Minibinder designs against a Qipengyuania DUF4402 domain-containing protein

Target sequence: MQARWLLVLAGLAAGSHGVPAIAGGSAGASGIASATIVEPIALRSIDPLQFGVIAAARSGSGSITVDPQTGASTFSGSLAPACPHNASCFARPAQFGVTGEAGRRYRIDAPQVASAVRQEGGYATLPISAIRIWVGSGSAQDPRGLLDASGNDSFRVGGTLSVPAGTQPGIYQAELAVVVSYD

Starting binder sequence: GKVRIRFYIGDAEIVIDADDVESFEYNESEDGNYVSFKIKYKEDGEIKYFLLPARVDDVEMEVEED

The predicted pose of the binder on its target:
Amino acid sequence: MQARWLLVLAGLAAGSHGVPAIAGGSAGASGIASATIVEPIALRSIDPLQFGVIAAARSGSGSITVDPQTGASTFSGSLAPACPHNASCFARPAQFGVTGEAGRRYRIDAPQVASAVRQEGGYATLPISAIRIWVGSGSAQDPRGLLDASGNDSFRVGGTLSVPAGTQPGIYQAELAVVVSYD
Amino acid sequence: GKVRIRFYIGDAEIVIDADDVESFEYNESEDGNYVSFKIKYKEDGEIKYFLLPARVDDVEMEVEED
Repeated sequence: MQARWLLVLAGLAAGSHGVPAIAGGSAGASGIASATIVEPIALRSIDPLQFGVIAAARSGSGSITVDPQTGASTFSGSLAPACPHNASCFARPAQFGVTGEAGRRYRIDAPQVASAVRQEGGYATLPISAIRIWVGSGSAQDPRGLLDASGNDSFRVGGTLSVPAGTQPGIYQAELAVVVSYD
Repeated sequence: GKVRIRFYIGDAEIVIDADDVESFEYNESEDGNYVSFKIKYKEDGEIKYFLLPARVDDVEMEVEED
């Protein structure tokens, strides 16, 4: 048995499987796909806007103003604070967390009016006006923030709750429809 | 007279200008996790309450006499 049979056997093994894929229609691809991936901006509600415990509304009306910068609240008219020293029932601003691309500026859009809902049940609502945003990284006159080196920021939202006489006692909170977007 | 109360929190300053201060309360939770200041005061003939549920760096009260 001569070396020729070994060459013929190698030739048969090499040639027997066909190699059509090389010449096929795949060689002419001309498209270049590219994409730029950016970190999406995201908003998380940390705390709702809460106006504290509204005790039995006496014969008069009043209002509660929550300041987003300081977290302070002012009670006017027939209203007085009725919350025991328990953080769950204090009047306090809404707080939001923002995540996104580090060092980017972003814009905050909040509603001009909203409603607070009684947390103990029922469907009692009270109007909120004078909605204000405070951003520690930005200007109060231009509600824009700046994401830090870790891609984080936060801001607060306050407003004024109108409480008419005869309002059902309870804790009133608002979930605010706030939107953030890159600048 | 007039009364001015100043709260200092970091770089922030809160100023209350009142005709009279009827009460000034400082309270701390039993577990120490938060504090509050509650002030009952009169402004323009109207009773108001100010509630600040925060620790502060300093509090000053100044009374101006006529």

Nothing here has been assayed: all structures and effects on binding are computed predictions.

Design 1. With L51E, the binder is predicted to hold the target far more loosely. In the starting design, L51 on binder strand 4 makes a backbone hydrogen bond with target S73 and rests against target F75 and F90. The variant has no reliable placement, probably because a charged carboxylate is costly to bury among aromatic rings. The starting design remains the reference.

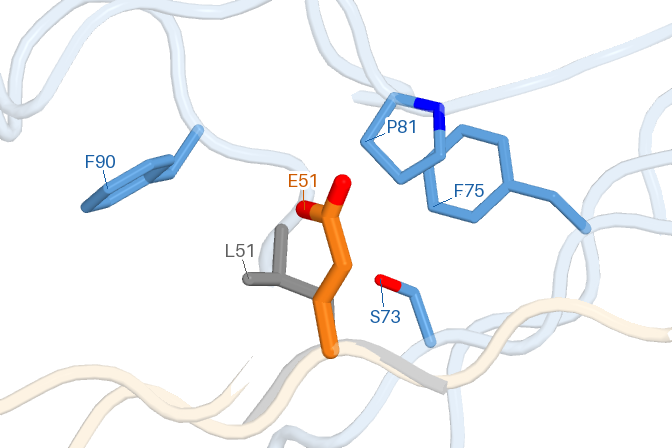
L51E laid onto the reference pose near target S73, F75, P81 and F90, with the old side chain gray, the new one orange and target residues blue. In every panel, a dashed line is a polar contact in that particular model; the text follows the consensus of the predictions, so the two can differ.

Design 2. Predicted affinity following N27Y turns out higher. On binder strand 2, both side chains touch target H85 and hydrogen-bond to it. The contacts alone do not explain the gain, though tyrosine may offer the histidine a broader surface. This becomes the reference.

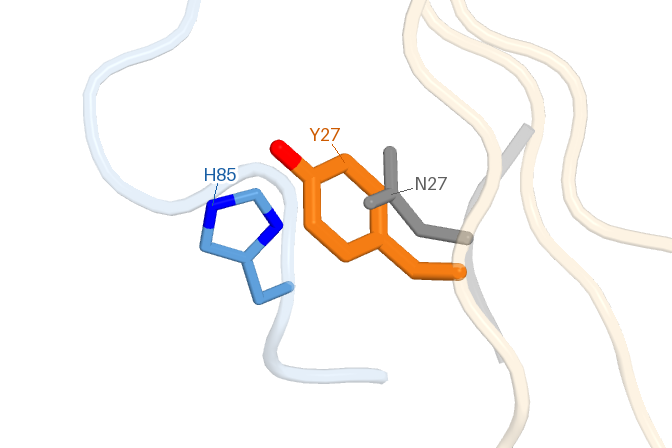
N27Y beside target H85.

Design 3. Incorporating Y27P is expected to reduce affinity. Proline still touches target H85 but loses the hydrogen bond. Binder A12, K38 and E46 also lose contacts with target Q69, P84 and G77, respectively. Proline lacks a backbone NH and suits strands poorly, which may explain the wider disturbance. Y27 stays.

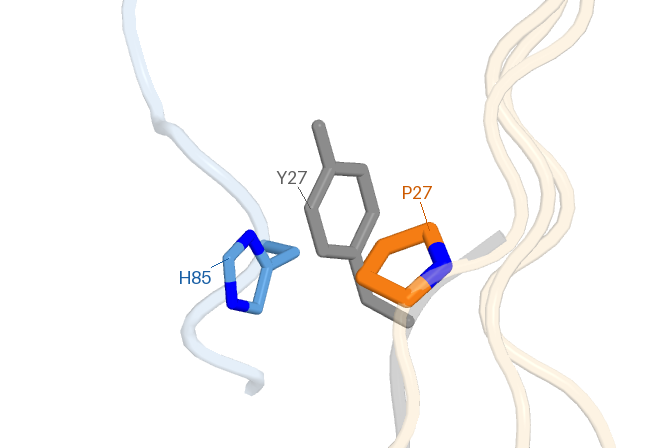
Y27P beside target H85.

Design 4. In the E25D+Y41W variant, the modelled interaction is greatly weakened. Binder E25 on strand 2 only grazes target H85, and binder Y41 on strand 3 only grazes target T74, yet the variant cannot be placed with any certainty. Such marginal contacts do not explain the loss, and neither mutation can be singled out. Both are dropped.

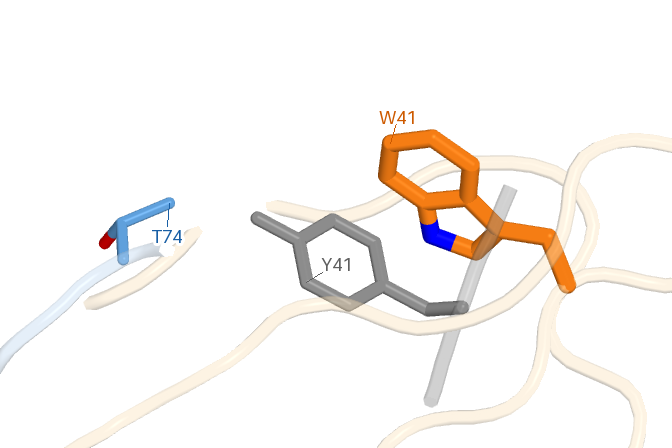
Y41W laid onto the reference pose near target T74.

Design 5. For the E46R variant, predicted binding deteriorates sharply. E46 on binder strand 4 hydrogen-bonds to the backbone of target G77, and with arginine no dependable complex emerges. Reversing the charge and lengthening the side chain may upset this part of the interface or the binder itself. E46 is kept.

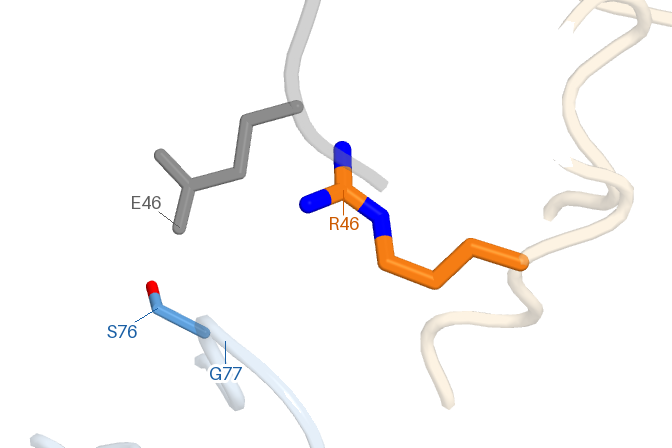
E46R laid onto the reference pose near target S76 and G77.

Design 6. With L52S, the binder is predicted to bind much more weakly. L52 on binder strand 4 lies against target A72, whereas the serine variant has no trustworthy pose. A small polar side chain probably leaves the alanine's methyl group without a nonpolar partner. The reference is unchanged.

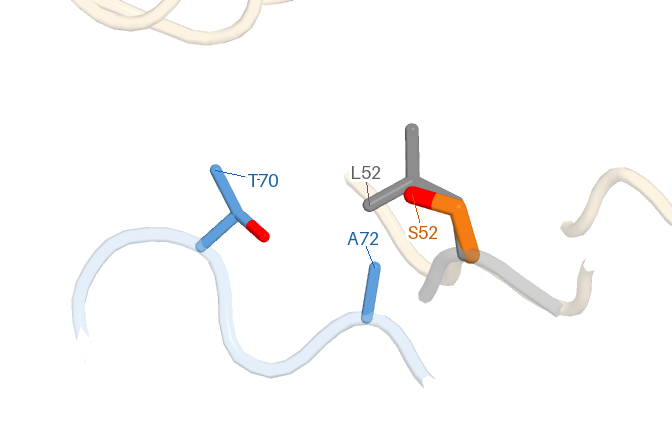
L52S near target T70 and A72.

Design 7. Computed affinity following L52I+P53Y comes out higher. Binder I52 touches target A72, as leucine does. Next along strand 4, Y53 keeps proline's contact with target F90 and also reaches target N86, touching it and forming a hydrogen bond. The gain comes although binder Y27 and E46 lose their hydrogen bonds and binder K38 leaves target P84. This design alone cannot divide the credit, and both mutations enter the reference.

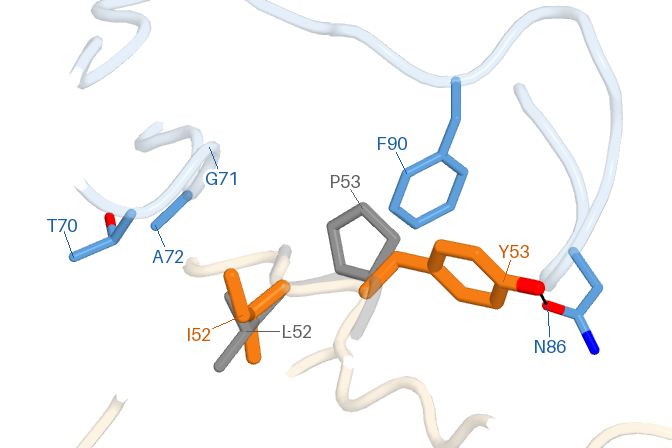
L52I+P53Y among target T70, G71, A72, N86 and F90.

Design 8. Incorporating Y53P is expected to reduce affinity greatly. Proline keeps the contact with target F90 but gives up both interactions with target N86. Because binder I52 is still present, this reversal isolates the tyrosine and suggests it is important to the previous gain, perhaps through its longer reach and better fit to a strand. Y53 stays.

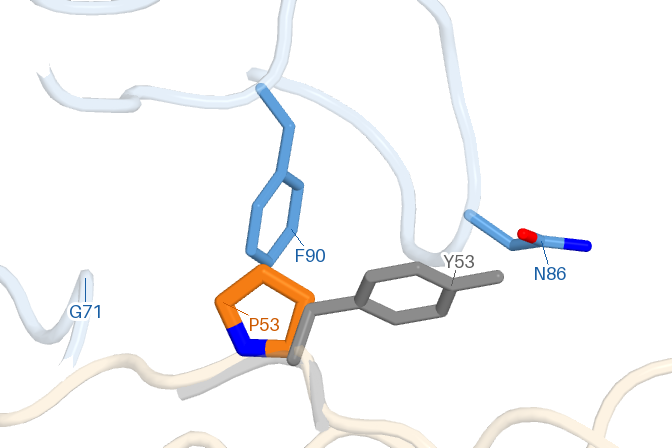
Y53P near target G71, N86 and F90.

Design 9. In the Y49W variant, the predicted interaction is essentially preserved. On binder strand 4, either residue makes a backbone hydrogen bond with target F75 and lies against target F75, A80 and P81. Binder K38 gains a hydrogen bond to the backbone of target C83, without evident benefit. The patch seems to accept either aromatic ring, and the reference keeps Y49.

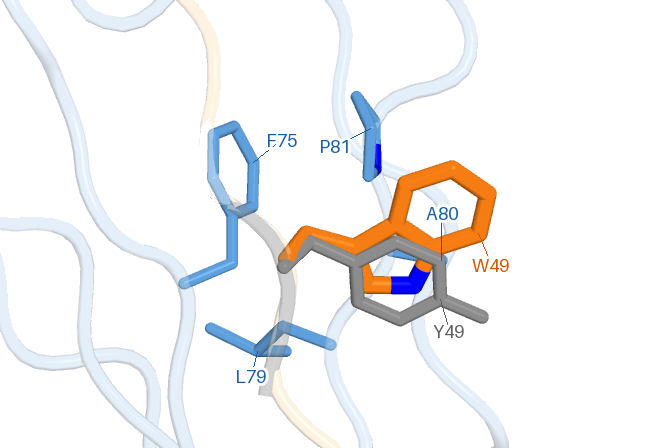
Y49W against target F75, L79, A80 and P81.

Design 10. For the Y49Q variant, modelled binding deteriorates severely, and no credible pose is found. Glutamine could in principle make the same backbone bond to target F75, so the likelier loss is the ring's coverage of target F75, A80 and P81. With tryptophan tolerated, this points to a need for a large hydrophobic face. Y49 is retained.

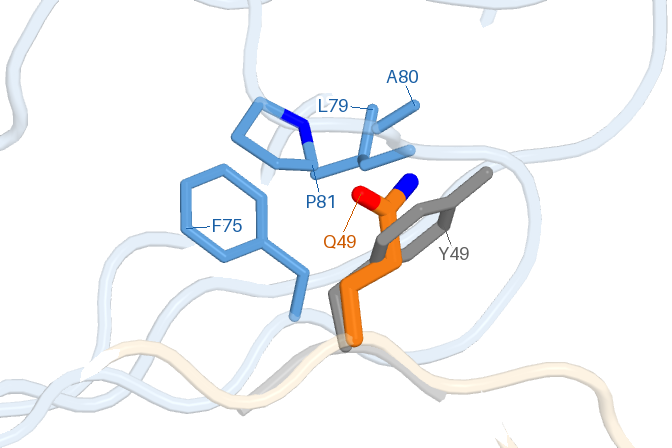
Y49Q laid onto the reference pose near target F75, L79, A80 and P81.

Design 11. With L51H, the binder is predicted to grip the target far less tightly. In the reference, binder L51 touches target F75, P81 and F90 while its backbone pairs with target S73. Histidine, like glutamate, leaves the binder without a reliable placement, suggesting that this site rejects polar groups even when they can be neutral. L51 stays.

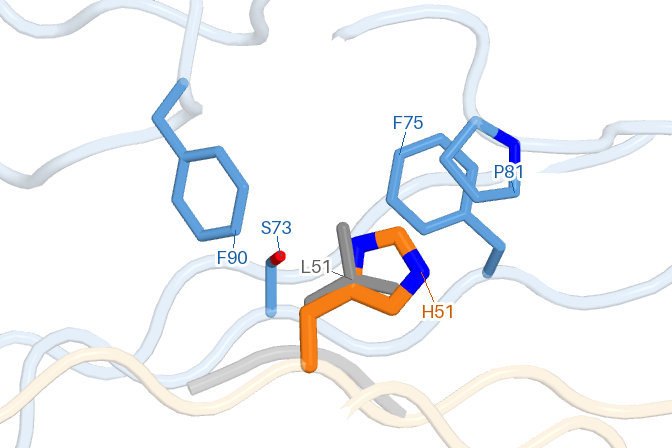
L51H laid onto the reference pose near target S73, F75, P81 and F90.

Design 12. Predicted affinity following L51M is about the same. Methionine keeps the backbone bond to target S73 and the contacts with target F75, P81 and F90, as suits a flexible nonpolar chain of similar size. Binder E46 regains its hydrogen bond to target G77 with no clear benefit, so losing that bond is unlikely to explain E46R by itself. The reference keeps L51.

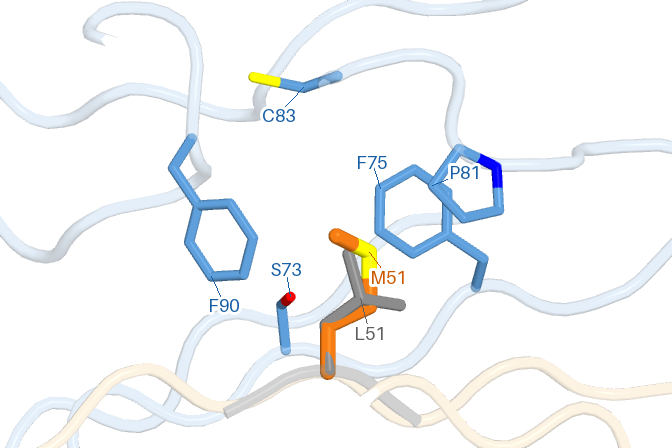
L51M among target S73, F75, P81, C83 and F90.

Design 13. Incorporating K38L is expected to boost affinity greatly. On binder strand 3, lysine touches target P81 and H85, whereas leucine lies against target P81 and P84. Binder L51 no longer touches target P81. Leucine probably suits the two nonpolar proline rings better and avoids holding a charge against them. This becomes the reference.

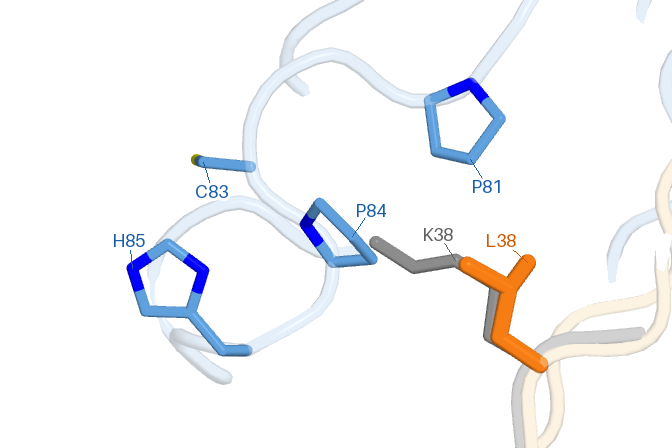
K38L near target P81, C83, P84 and H85.

Design 14. In the V35E+I52L variant, the computed interaction is weakened. Position 35 on binder strand 3 has no lasting target contact with either side chain. Binder I52 touches target T70 and A72, but leucine reaches only A72. Elsewhere, binder E25 and S36 gain hydrogen bonds to target H85, and binder Y34 meets target F90. Binder S36 and L51 lose F90, and binder I9 loses target T70. Poorer coverage of T70 or a less stable strand could be responsible, but the two mutations are not separated. Neither is kept.

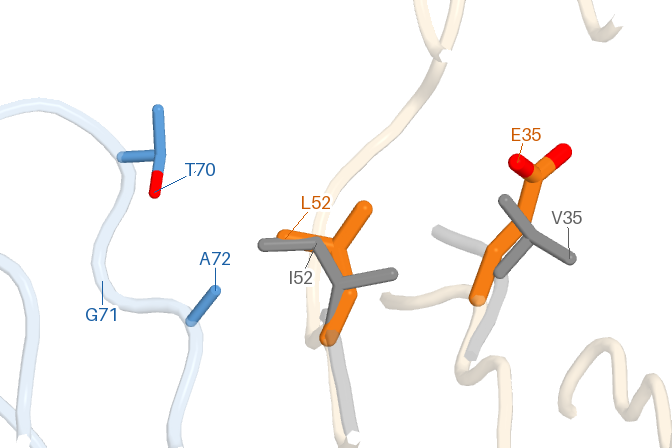
V35E+I52L, with target T70, G71 and A72 drawn.

Design 15. For the I14F variant, predicted binding declines. I14 on binder strand 2 touches target T70. Phenylalanine also reaches target D67 and A72, but the binder shifts on the target. The ring may be too bulky for the original fit, so the extra contacts bring no advantage. I14 stays.

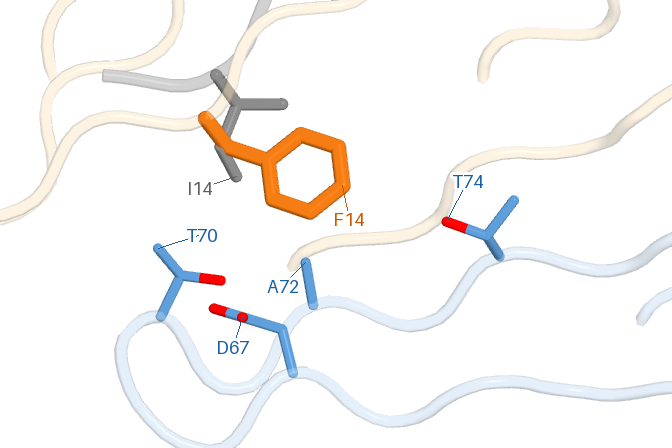
I14F near target D67, T70, A72 and T74.

Design 16. With Y41L, the binder is predicted to bind far more loosely. Binder Y41 only brushes target T74, and leucine makes no consistent target contact. Binder I52 loses target T70 and A72, while binder Y27 and S36 gain contacts with target P84 and binder F50 meets target T74. Tyrosine may support the binder's shape indirectly, which would also fit the result for E25D+Y41W. The mutation is dropped.

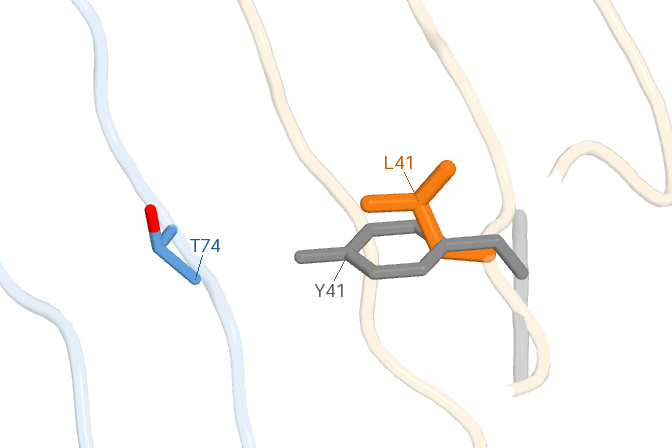
Y41L near target T74.

The best design overall is design 13, which carries N27Y+K38L+L52I+P53Y. It has a confidently modelled interface and is predicted to bind far better than the starting design.

Final binder sequence: GKVRIRFYIGDAEIVIDADDVESFEYYESEDGNYVSFLIKYKEDGEIKYFLIYARVDDVEMEVEED

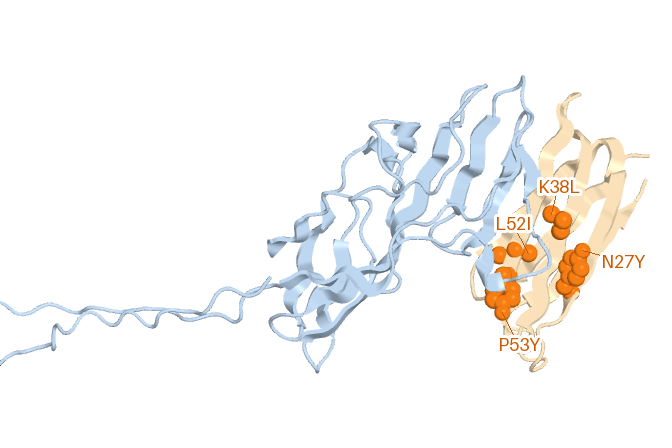
The whole final complex, with the target pale blue, the binder pale orange and side chains that differ from the start as orange spheres.

The predictions favor a binder whose strand 4 pairs with the target's backbone, binder 49 with target F75 and binder 51 with target S73, surrounded by nonpolar packing. Binder position 49 needs an aromatic ring, Y or W, over target F75, A80 and P81. Position 51 needs a nonpolar chain, L or M, near target F90. Leucine at binder 38 suits target P81 and P84, and isoleucines at binder 14 and 52 cover target T70, with I52 also on target A72. Tyrosine is favored at binder 27, against target H85, and at binder 53, against target A87 and F90. Neither tyrosine retains its hydrogen bond in the final model, so packing may matter more.

On the binder, the predictions argue against polar side chains at 49, 51 and 52, lysine at 38, proline at 27 or 53, phenylalanine at 14 and arginine at 46. They also favor leaving Y41 in place, although it makes almost no contact with the target.